The target was YigI, a medium/long-chain acyl-CoA thioesterase from Burkholderiales.

Target sequence: MSAEFTPDEAVSVMALSMPGCVRGLGITVDELGEGRASLRMPANEMSCREGEIFAGQALATLADTAMCFAVWSDGRGRRPIATVDLHVTFLRGGGKEDLLAHAEVIRSGKTLAFCRVSMVLAHSGKEIATAVATFSLPA

Its site combined a helical region near the N-terminus with an arginine-bearing loop, and was addressed by a nanobody of 116 residues.

Starting nanobody: EVQLVESGGGLVQPGRSLTLSCAASGFTFSNINMGWYRQAPGKQRELVAAIRGDTTTYADSVKGRFTISRDNAKNSIYLQMNSLRPEDTALYYCAADDSLEAKTYWGQGTQVTVSS

The predicted pose of the binder on its target:
């Protein structure tokens, strides 16, 4: 039986496994499954630059984390994967409300997974950034 | 085989204290991140406290009342629970995360019931 990446495991990973720079952002998990992950990042001193605008570093971090969780949600569960590349496009500035990252696996093969993520402001619905990434999968 | 064994749960009156213990075996300890989680009936499992090296983190609902600690010589973590409230009633789980194997280990849980 394959181990499914569950909400309980996601909470554990966020609290126990993620480095301080990720944990400090206050990211929570809204939905997981079917090769998708929806994560939420609050606007606060850790995630924002002057003017309460989400910092590019926080956006890149959220993107990578969300797509990683999407890979783990592809039916094969959590396993040691690694980011091969990450390309973030910063579309516009935004802040002062939670940011939602909606990540999905585009294709998950035996050795590589390809993902995308849209990052949208939770209330206004404005997309402030998007990203794509490739992950190496274990044999 | 990795094992986590919780102990110290029980029935206590509001305002009293309990200490939970979690003994770990089956992996190399000193740098393993560990924590306490709880699940009340009908609710999702939630983080209570985590310890990563010398760094501790607490859920807002328990800050100032609960303290996590680690004894590497005994391969154990502890949760000191003071000023217990009825809403602390839950099954308490010990967890350990092995980042190398990308796997979380859970204990079987110990019941804490806070009631008059």
């Amino acid at each position: 039986m394959s181990a499914e990446f569950t909400p309980d495991e996601a909470v554990s990973v966020m609290a126990l496994s993620m480095p301080g720079c990720v944990r400090g952002l206050g990211i929570t998990v809204d939905e997981l499954g079917e090769g998708r992950a929806s994560l939420r990042m609050p606007a606060n001193e850790m995630s924002c630059r002057e003017g309460e605008i989400f910092a590019g570093q926080a956006l890149a971090t959220l993107a990578d984390t969300a797509m990683c969780f999407a890979v783990w949600s592809d039916g094969r569960g959590r396993r040691p994967i690694a980011t091969v590349d990450l390309h973030v496009t910063f579309l516009r500035g935004g802040g002062k409300e939670d940011l939602l990252a909606h990540a999905e696996v585009i294709r998950s093969g035996k050795t590589l997974a390809f993902c995308r993520v849209s990052m949208v402001l939770a209330h206004s619905g404005k997309e402030i950034a998007t990203a794509v990434a490739t992950f190496s999968l274990p044999a | 085989e990795v094992q986590l064994v919780e102990s110290g749960g029980g029935l206590v009156q509001p305002g009293r204290s309990l200490t939970l213990s979690c003994a770990a075996s089956g992996f190399t300890f000193s740098n393993i991140n560990m924590g306490w989680y709880r699940q009340a009936p009908g609710k999702q499992r939630e983080l209570v406290a985590a310890i990563r090296g010398d760094t501790t983190t607490y859920a807002d609902s328990v800050k100032g009342r609960f303290t996590i600690s680690r004894d590497n010589a005994k391969n154990s973590i502890y949760l000191q629970m003071n000023s217990l409230r009825p809403e602390d009633t839950a099954l308490y789980y010990c967890a350990a995360d092995d980042s190398l194997e990308a796997k979380t280990y859970w204990g079987q849980g110990t019941q804490v019931t806070v009631s008059s």

Residues are numbered sequentially along each chain, not by an antibody scheme. All structures were predicted, and each effect came from comparing computed interfaces, with nothing measured.

In the starting model, the nanobody's framework lay along the helical region: R45 formed a salt bridge with target D8, Y37 and W106 rested on target S12, and L47 met target A15. N33 in CDR1, R52 in CDR2 and D97 in CDR3 gathered around target L16, while CDR3 also reached the target loop of R78, R79 and P80. Each mutant was made from the best design so far, the incumbent, and compared with it.

A50→I/R52→I came out behind in the prediction. In CDR2, A50 had only grazed target A15 and L16, while R52 had lain against target L16 and R23. The mutant could not be placed with confidence, so its contacts were unknown. A branched side chain may have crowded position 50, but the two substitutions could not be judged separately.

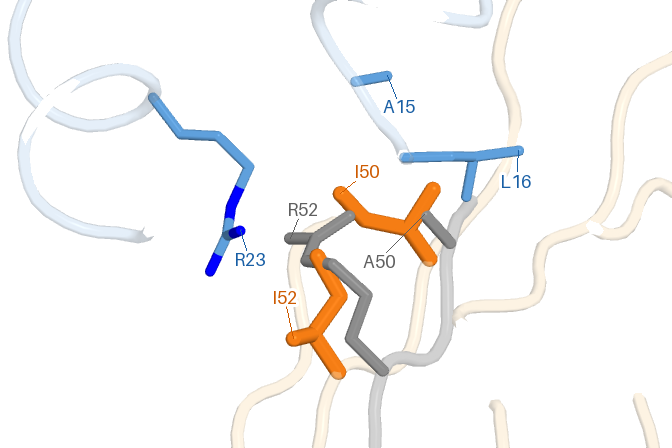
A50→I/R52→I is shown near target A15, L16 and R23, with old side chains in gray, new ones in orange and target residues in blue. In every panel, a dashed line is a polar contact in that particular model; the description keeps to bonds found in a majority of the models.

With R52→G alone, predicted binding was reduced. Glycine removed a positive charge close to target R23, but also the whole side chain that had covered that residue and target L16. No reliable pose emerged. Lost packing, or a more flexible CDR2 backbone, plausibly outweighed any relief of repulsion.

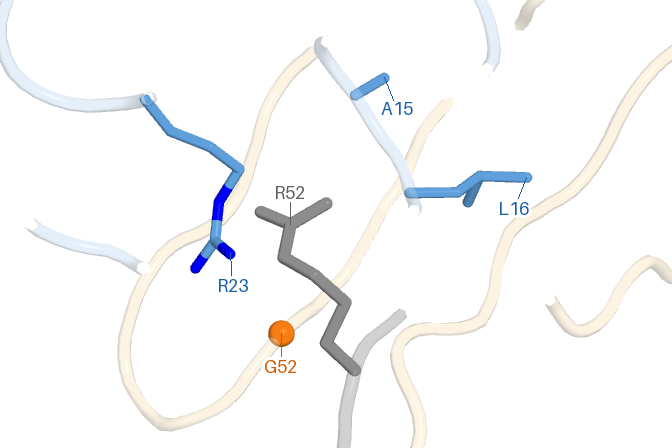
R52→G is shown beside target A15, L16 and R23.

G35→S/R52→G also fell behind the starting design in the prediction. G35, in CDR1, had been at the edge of contact with target L16. Adding a small polar side chain there did not make up for the missing arginine, and the nanobody's placement was again uncertain.

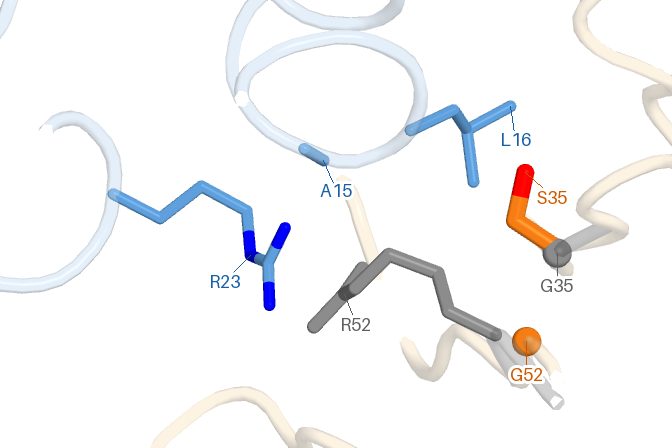
G35→S/R52→G is laid onto the earlier design's pose, near target A15, L16 and R23.

The modelled interface deteriorated with G35→Q/R52→W. This mutant put a long amide and a broad aromatic ring at positions that had both bordered target L16. They may have been hard to accommodate, although without a dependable pose neither could be singled out.

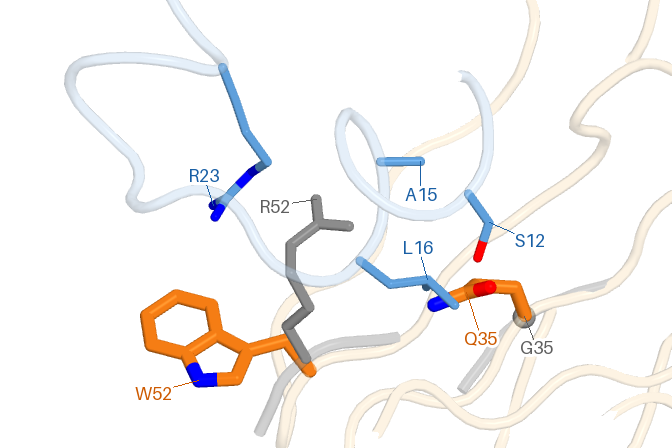
G35→Q/R52→W is overlaid on the earlier design's pose, with target S12, A15, L16 and R23.

A50→F/K103→Y reduced predicted binding, leaving the starting design as the incumbent. Aromatic rings replaced residues with only marginal contacts, binder A50 near target A15 and L16, and K103 in CDR3 near target R78. The prediction settled on no trustworthy arrangement. A light contact does not necessarily mean that there is room for a larger residue.

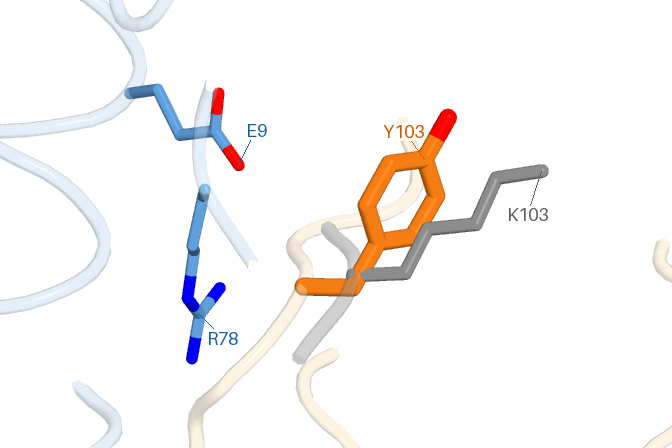
K103→Y is shown near target E9 and R78, with the mutant laid onto the earlier design's pose.

A102→L improved the modelled interface and gave a new incumbent. At this CDR3 position, leucine lay against target R78, R79 and P80, as alanine had. Proline rings and the carbon stems of arginines offer nonpolar surface even in a charged loop, and the larger side chain probably covered it more fully. The gain came despite the loss of a hydrogen bond from binder T104 to target R78.

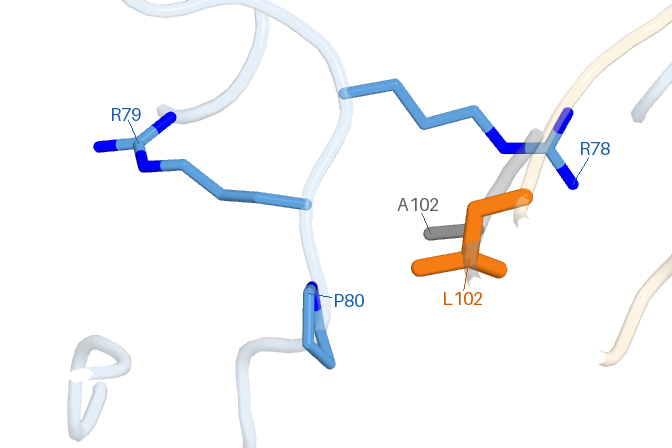
A102→L is shown against target R78, R79 and P80.

R52→V/D98→S came out ahead in the prediction, and both substitutions were carried forward. In the incumbent, R52 had hydrogen-bonded to the backbone of target L16. Valine gave up that bond but kept the packing against target L16 and R23, without placing a like charge beside the latter. In CDR3, D98 had made no lasting contact, whereas S98 brushed target R78. Binder Y37 also gained a hydrogen bond to the backbone of target V11. Removing the charge while keeping a compact side chain would explain the contrast with glycine, though S98 may have contributed.

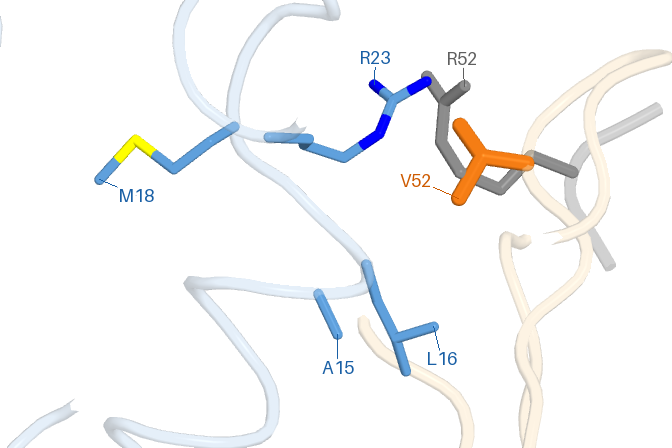
R52→V is shown among target A15, L16, M18 and R23.

With A50→Y/V52→I, predicted binding was greatly reduced. Both CDR2 side chains grew beside the target patch of A15, L16 and R23, and no convincing pose remained. Isoleucine, phenylalanine and tyrosine at binder position 50 had now all accompanied setbacks, suggesting limited space there, but none had been tried alone.

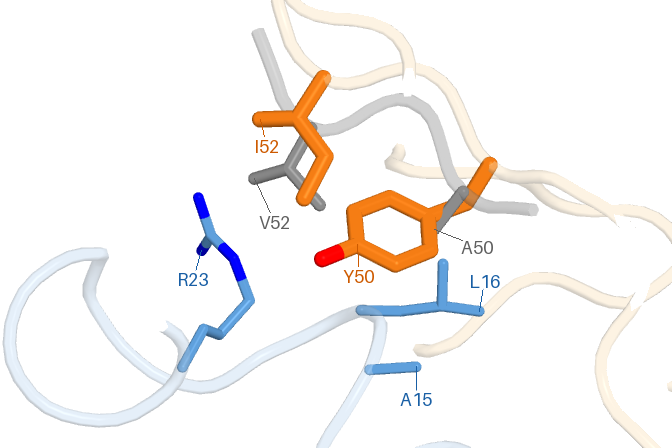
A50→Y/V52→I is shown beside target A15, L16 and R23.

S99→A/T104→S improved predicted binding, and this CDR3 mutant became the incumbent. A99 skimmed target S17 and R78 much as serine had. S104 kept threonine's hydrogen bond to target S12 but no longer packed against it. Elsewhere, binder D97 gained packing with target V13, and binder Y37 lost its packing with target S12. Trimming a methyl group while keeping the hydroxyl may have let the helix settle differently, although the gain belonged to the pair.

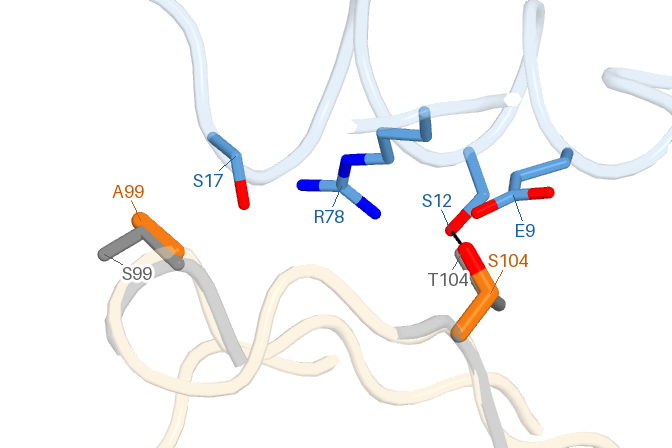
S99→A/T104→S is shown with target E9, S12, S17 and R78.

N33→M/D97→H came out far behind in the prediction. Binder N33 had touched target L16 and hydrogen-bonded to its backbone. Binder D97 had packed against target V13 and L16, hydrogen-bonded to S17 and formed a salt bridge with R78. Methionine lacks asparagine's amide and histidine lacks aspartate's negative charge, so lost polar anchoring was a likely reason that the mutant could not be positioned reliably.

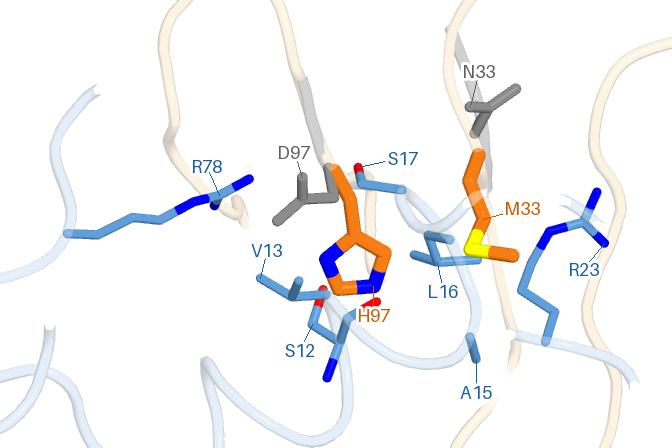
N33→M/D97→H is laid onto the earlier design's pose, among target residues including V13, L16, S17 and R78.

The modelled interface deteriorated sharply with G35→L/L102→H. Leucine added bulk where glycine had sat close to target L16, and a polar ring replaced the leucine lying on target R78, R79 and P80. Either crowding or a poorer match to the loop could have been responsible, but the pose was too uncertain to tell.

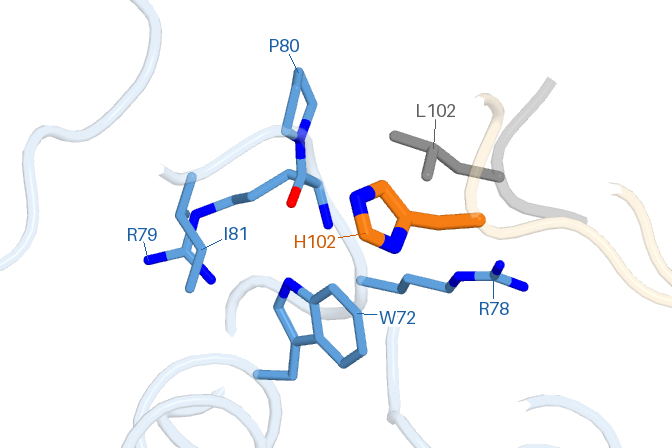
L102→H is shown near target W72, R78, R79, P80 and I81, with the mutant overlaid on the earlier design's pose.

For D97→S/L102→F, predicted binding was reduced. S97 preserved the contact with target L16 and the hydrogen bond to target S17, but lost the packing with V13 and the salt bridge with R78. F102 met the same target loop residues as leucine, and binder Y37 regained its packing with target S12. The missing charge pair was the most evident explanation, though a cost from phenylalanine could not be excluded.

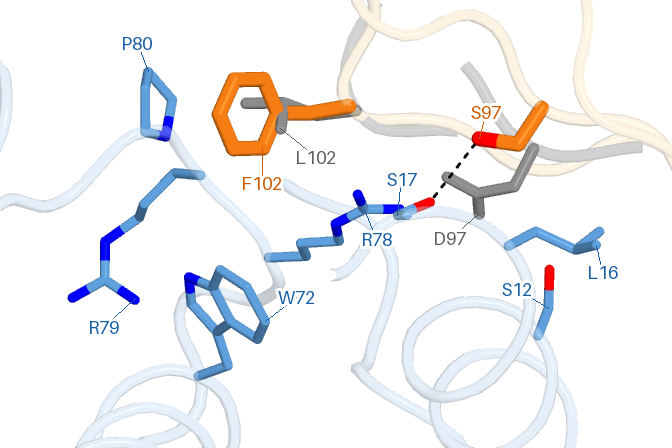
D97→S/L102→F is shown with target residues including L16, S17, R78, R79 and P80.

L102→F/S104→D fell far behind the incumbent in the prediction. F102 kept the loop contacts and also reached target W72. D104, however, lost the hydrogen bond to target S12 and pressed against target E9, bringing negative charges together. Binder W106 lost its packing with target S12, while binder D97 gained both packing and a hydrogen bond there. Repulsion near the helix plausibly outweighed the added contacts, a reminder that the kind of contact matters as well as its presence.

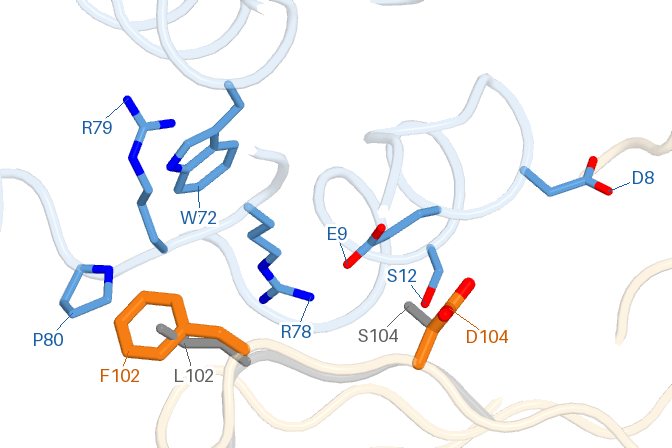
L102→F/S104→D is shown with target D8, E9, S12, W72 and R78 to P80.

M34→V/T55→I left the modelled interface poorer. Position 34 in CDR1 stayed only faintly in touch with target L16, and position 55 in CDR2 lost its glancing contact with target R23. Binder S104 gained packing with target E9, while binder R45 and D97 lost theirs with target D8 and V13, respectively. The substituted residues' own contacts explained little, so the effect may have been indirect.

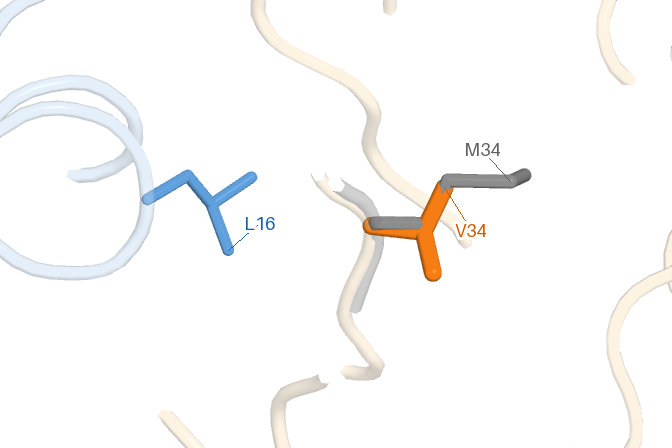
M34→V is shown near target L16.

Predicted binding was strongly reduced by L102→Q/S104→D. Glutamine put a polar amide where leucine had covered the target loop, and aspartate replaced the hydroxyl that had bonded to target S12. No credible pose was available to inspect. Both mutants carrying D104 had now suffered large setbacks, consistent with an acid being unwelcome beside target E9, but both had also lost binder L102.

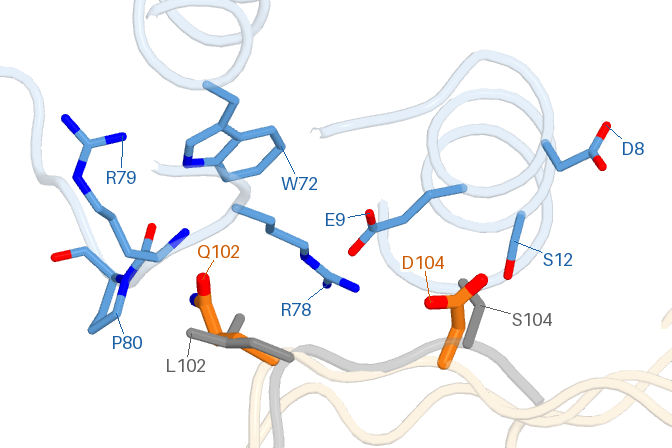
L102→Q/S104→D is shown with target D8, E9, S12, W72 and R78 to P80.

With I32→Y/T55→S, the modelled interface improved, and the mutant took over as incumbent. Neither isoleucine nor tyrosine at CDR1 position 32 made a persistent target contact, and S55 lost threonine's light touch on target R23. The new contacts lay in CDR3, where D97 packed against and hydrogen-bonded to target S12, and S98 made a backbone hydrogen bond to target R78. Binder R45 lost its packing with target D8. The substitutions may have shifted how the binder's loops sat, but their own contacts did not account for the gain.

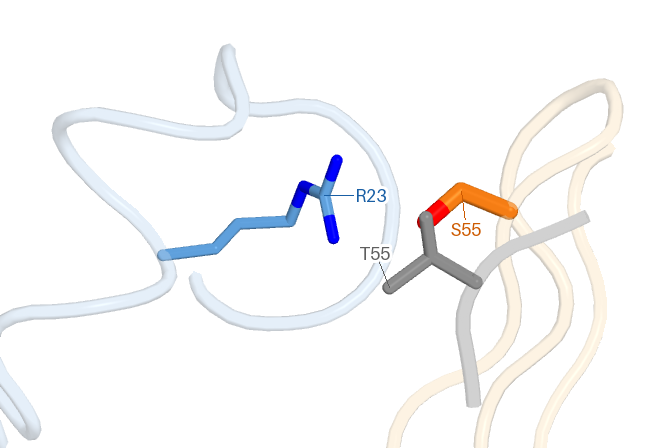
T55→S is shown near target R23.

L102→K/K103→V came out behind in the prediction. K102 still lay along target R78, R79 and P80, and V103 grazed target R78 as lysine had, so the contact partners did not explain the difference. One reasonable inference was that a positive charge suited this arginine-rich surface less well than neutral leucine.

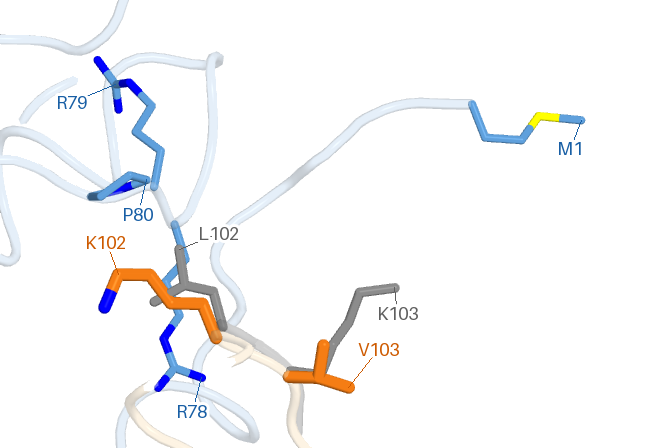
L102→K/K103→V is shown with target M1, R78, R79 and P80.

The best design overall therefore carried I32→Y/R52→V/T55→S/D98→S/S99→A/A102→L/T104→S. It came out far ahead of the starting nanobody in the prediction, with a confidently modelled interface.

Final nanobody: EVQLVESGGGLVQPGRSLTLSCAASGFTFSNYNMGWYRQAPGKQRELVAAIVGDSTTYADSVKGRFTISRDNAKNSIYLQMNSLRPEDTALYYCAADSALELKSYWGQGTQVTVSS

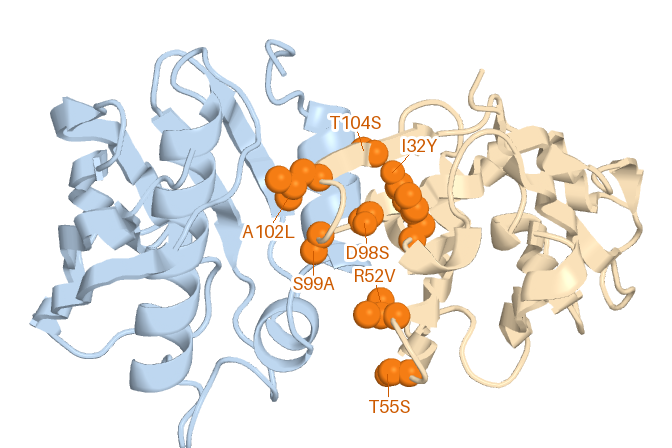
The whole final complex is shown with the target in pale blue, the binder in pale orange and the side chains that differ from the start as orange spheres.

Against this target, the predictions favored moderately sized nonpolar side chains around a set of polar anchors. The clearest preference, isolated by a single substitution, was leucine over alanine at binder position 102, against target R78, R79 and P80. With less certainty, they favored compact, uncharged valine at 52 against target L16 and R23, and a small hydroxyl side chain at 104 bonding to target S12. Aspartate at 97 appeared central, pairing with target R78 while hydrogen-bonding to target S12 and S17, and asparagine at 33 held the backbone of target L16. The framework residues, never varied, completed the modelled interface: R45 paired with target D8, L47 met target A15, and aromatic Y37 and W106 packed along the helix and bonded to its backbone.

The predictions disfavored glycine at binder position 52. On the evidence of paired substitutions only, they also argued against enlarging positions 35 and 50, removing the negative charge at 97, placing polar or positive side chains at 102, and putting an acid at 104 beside target E9.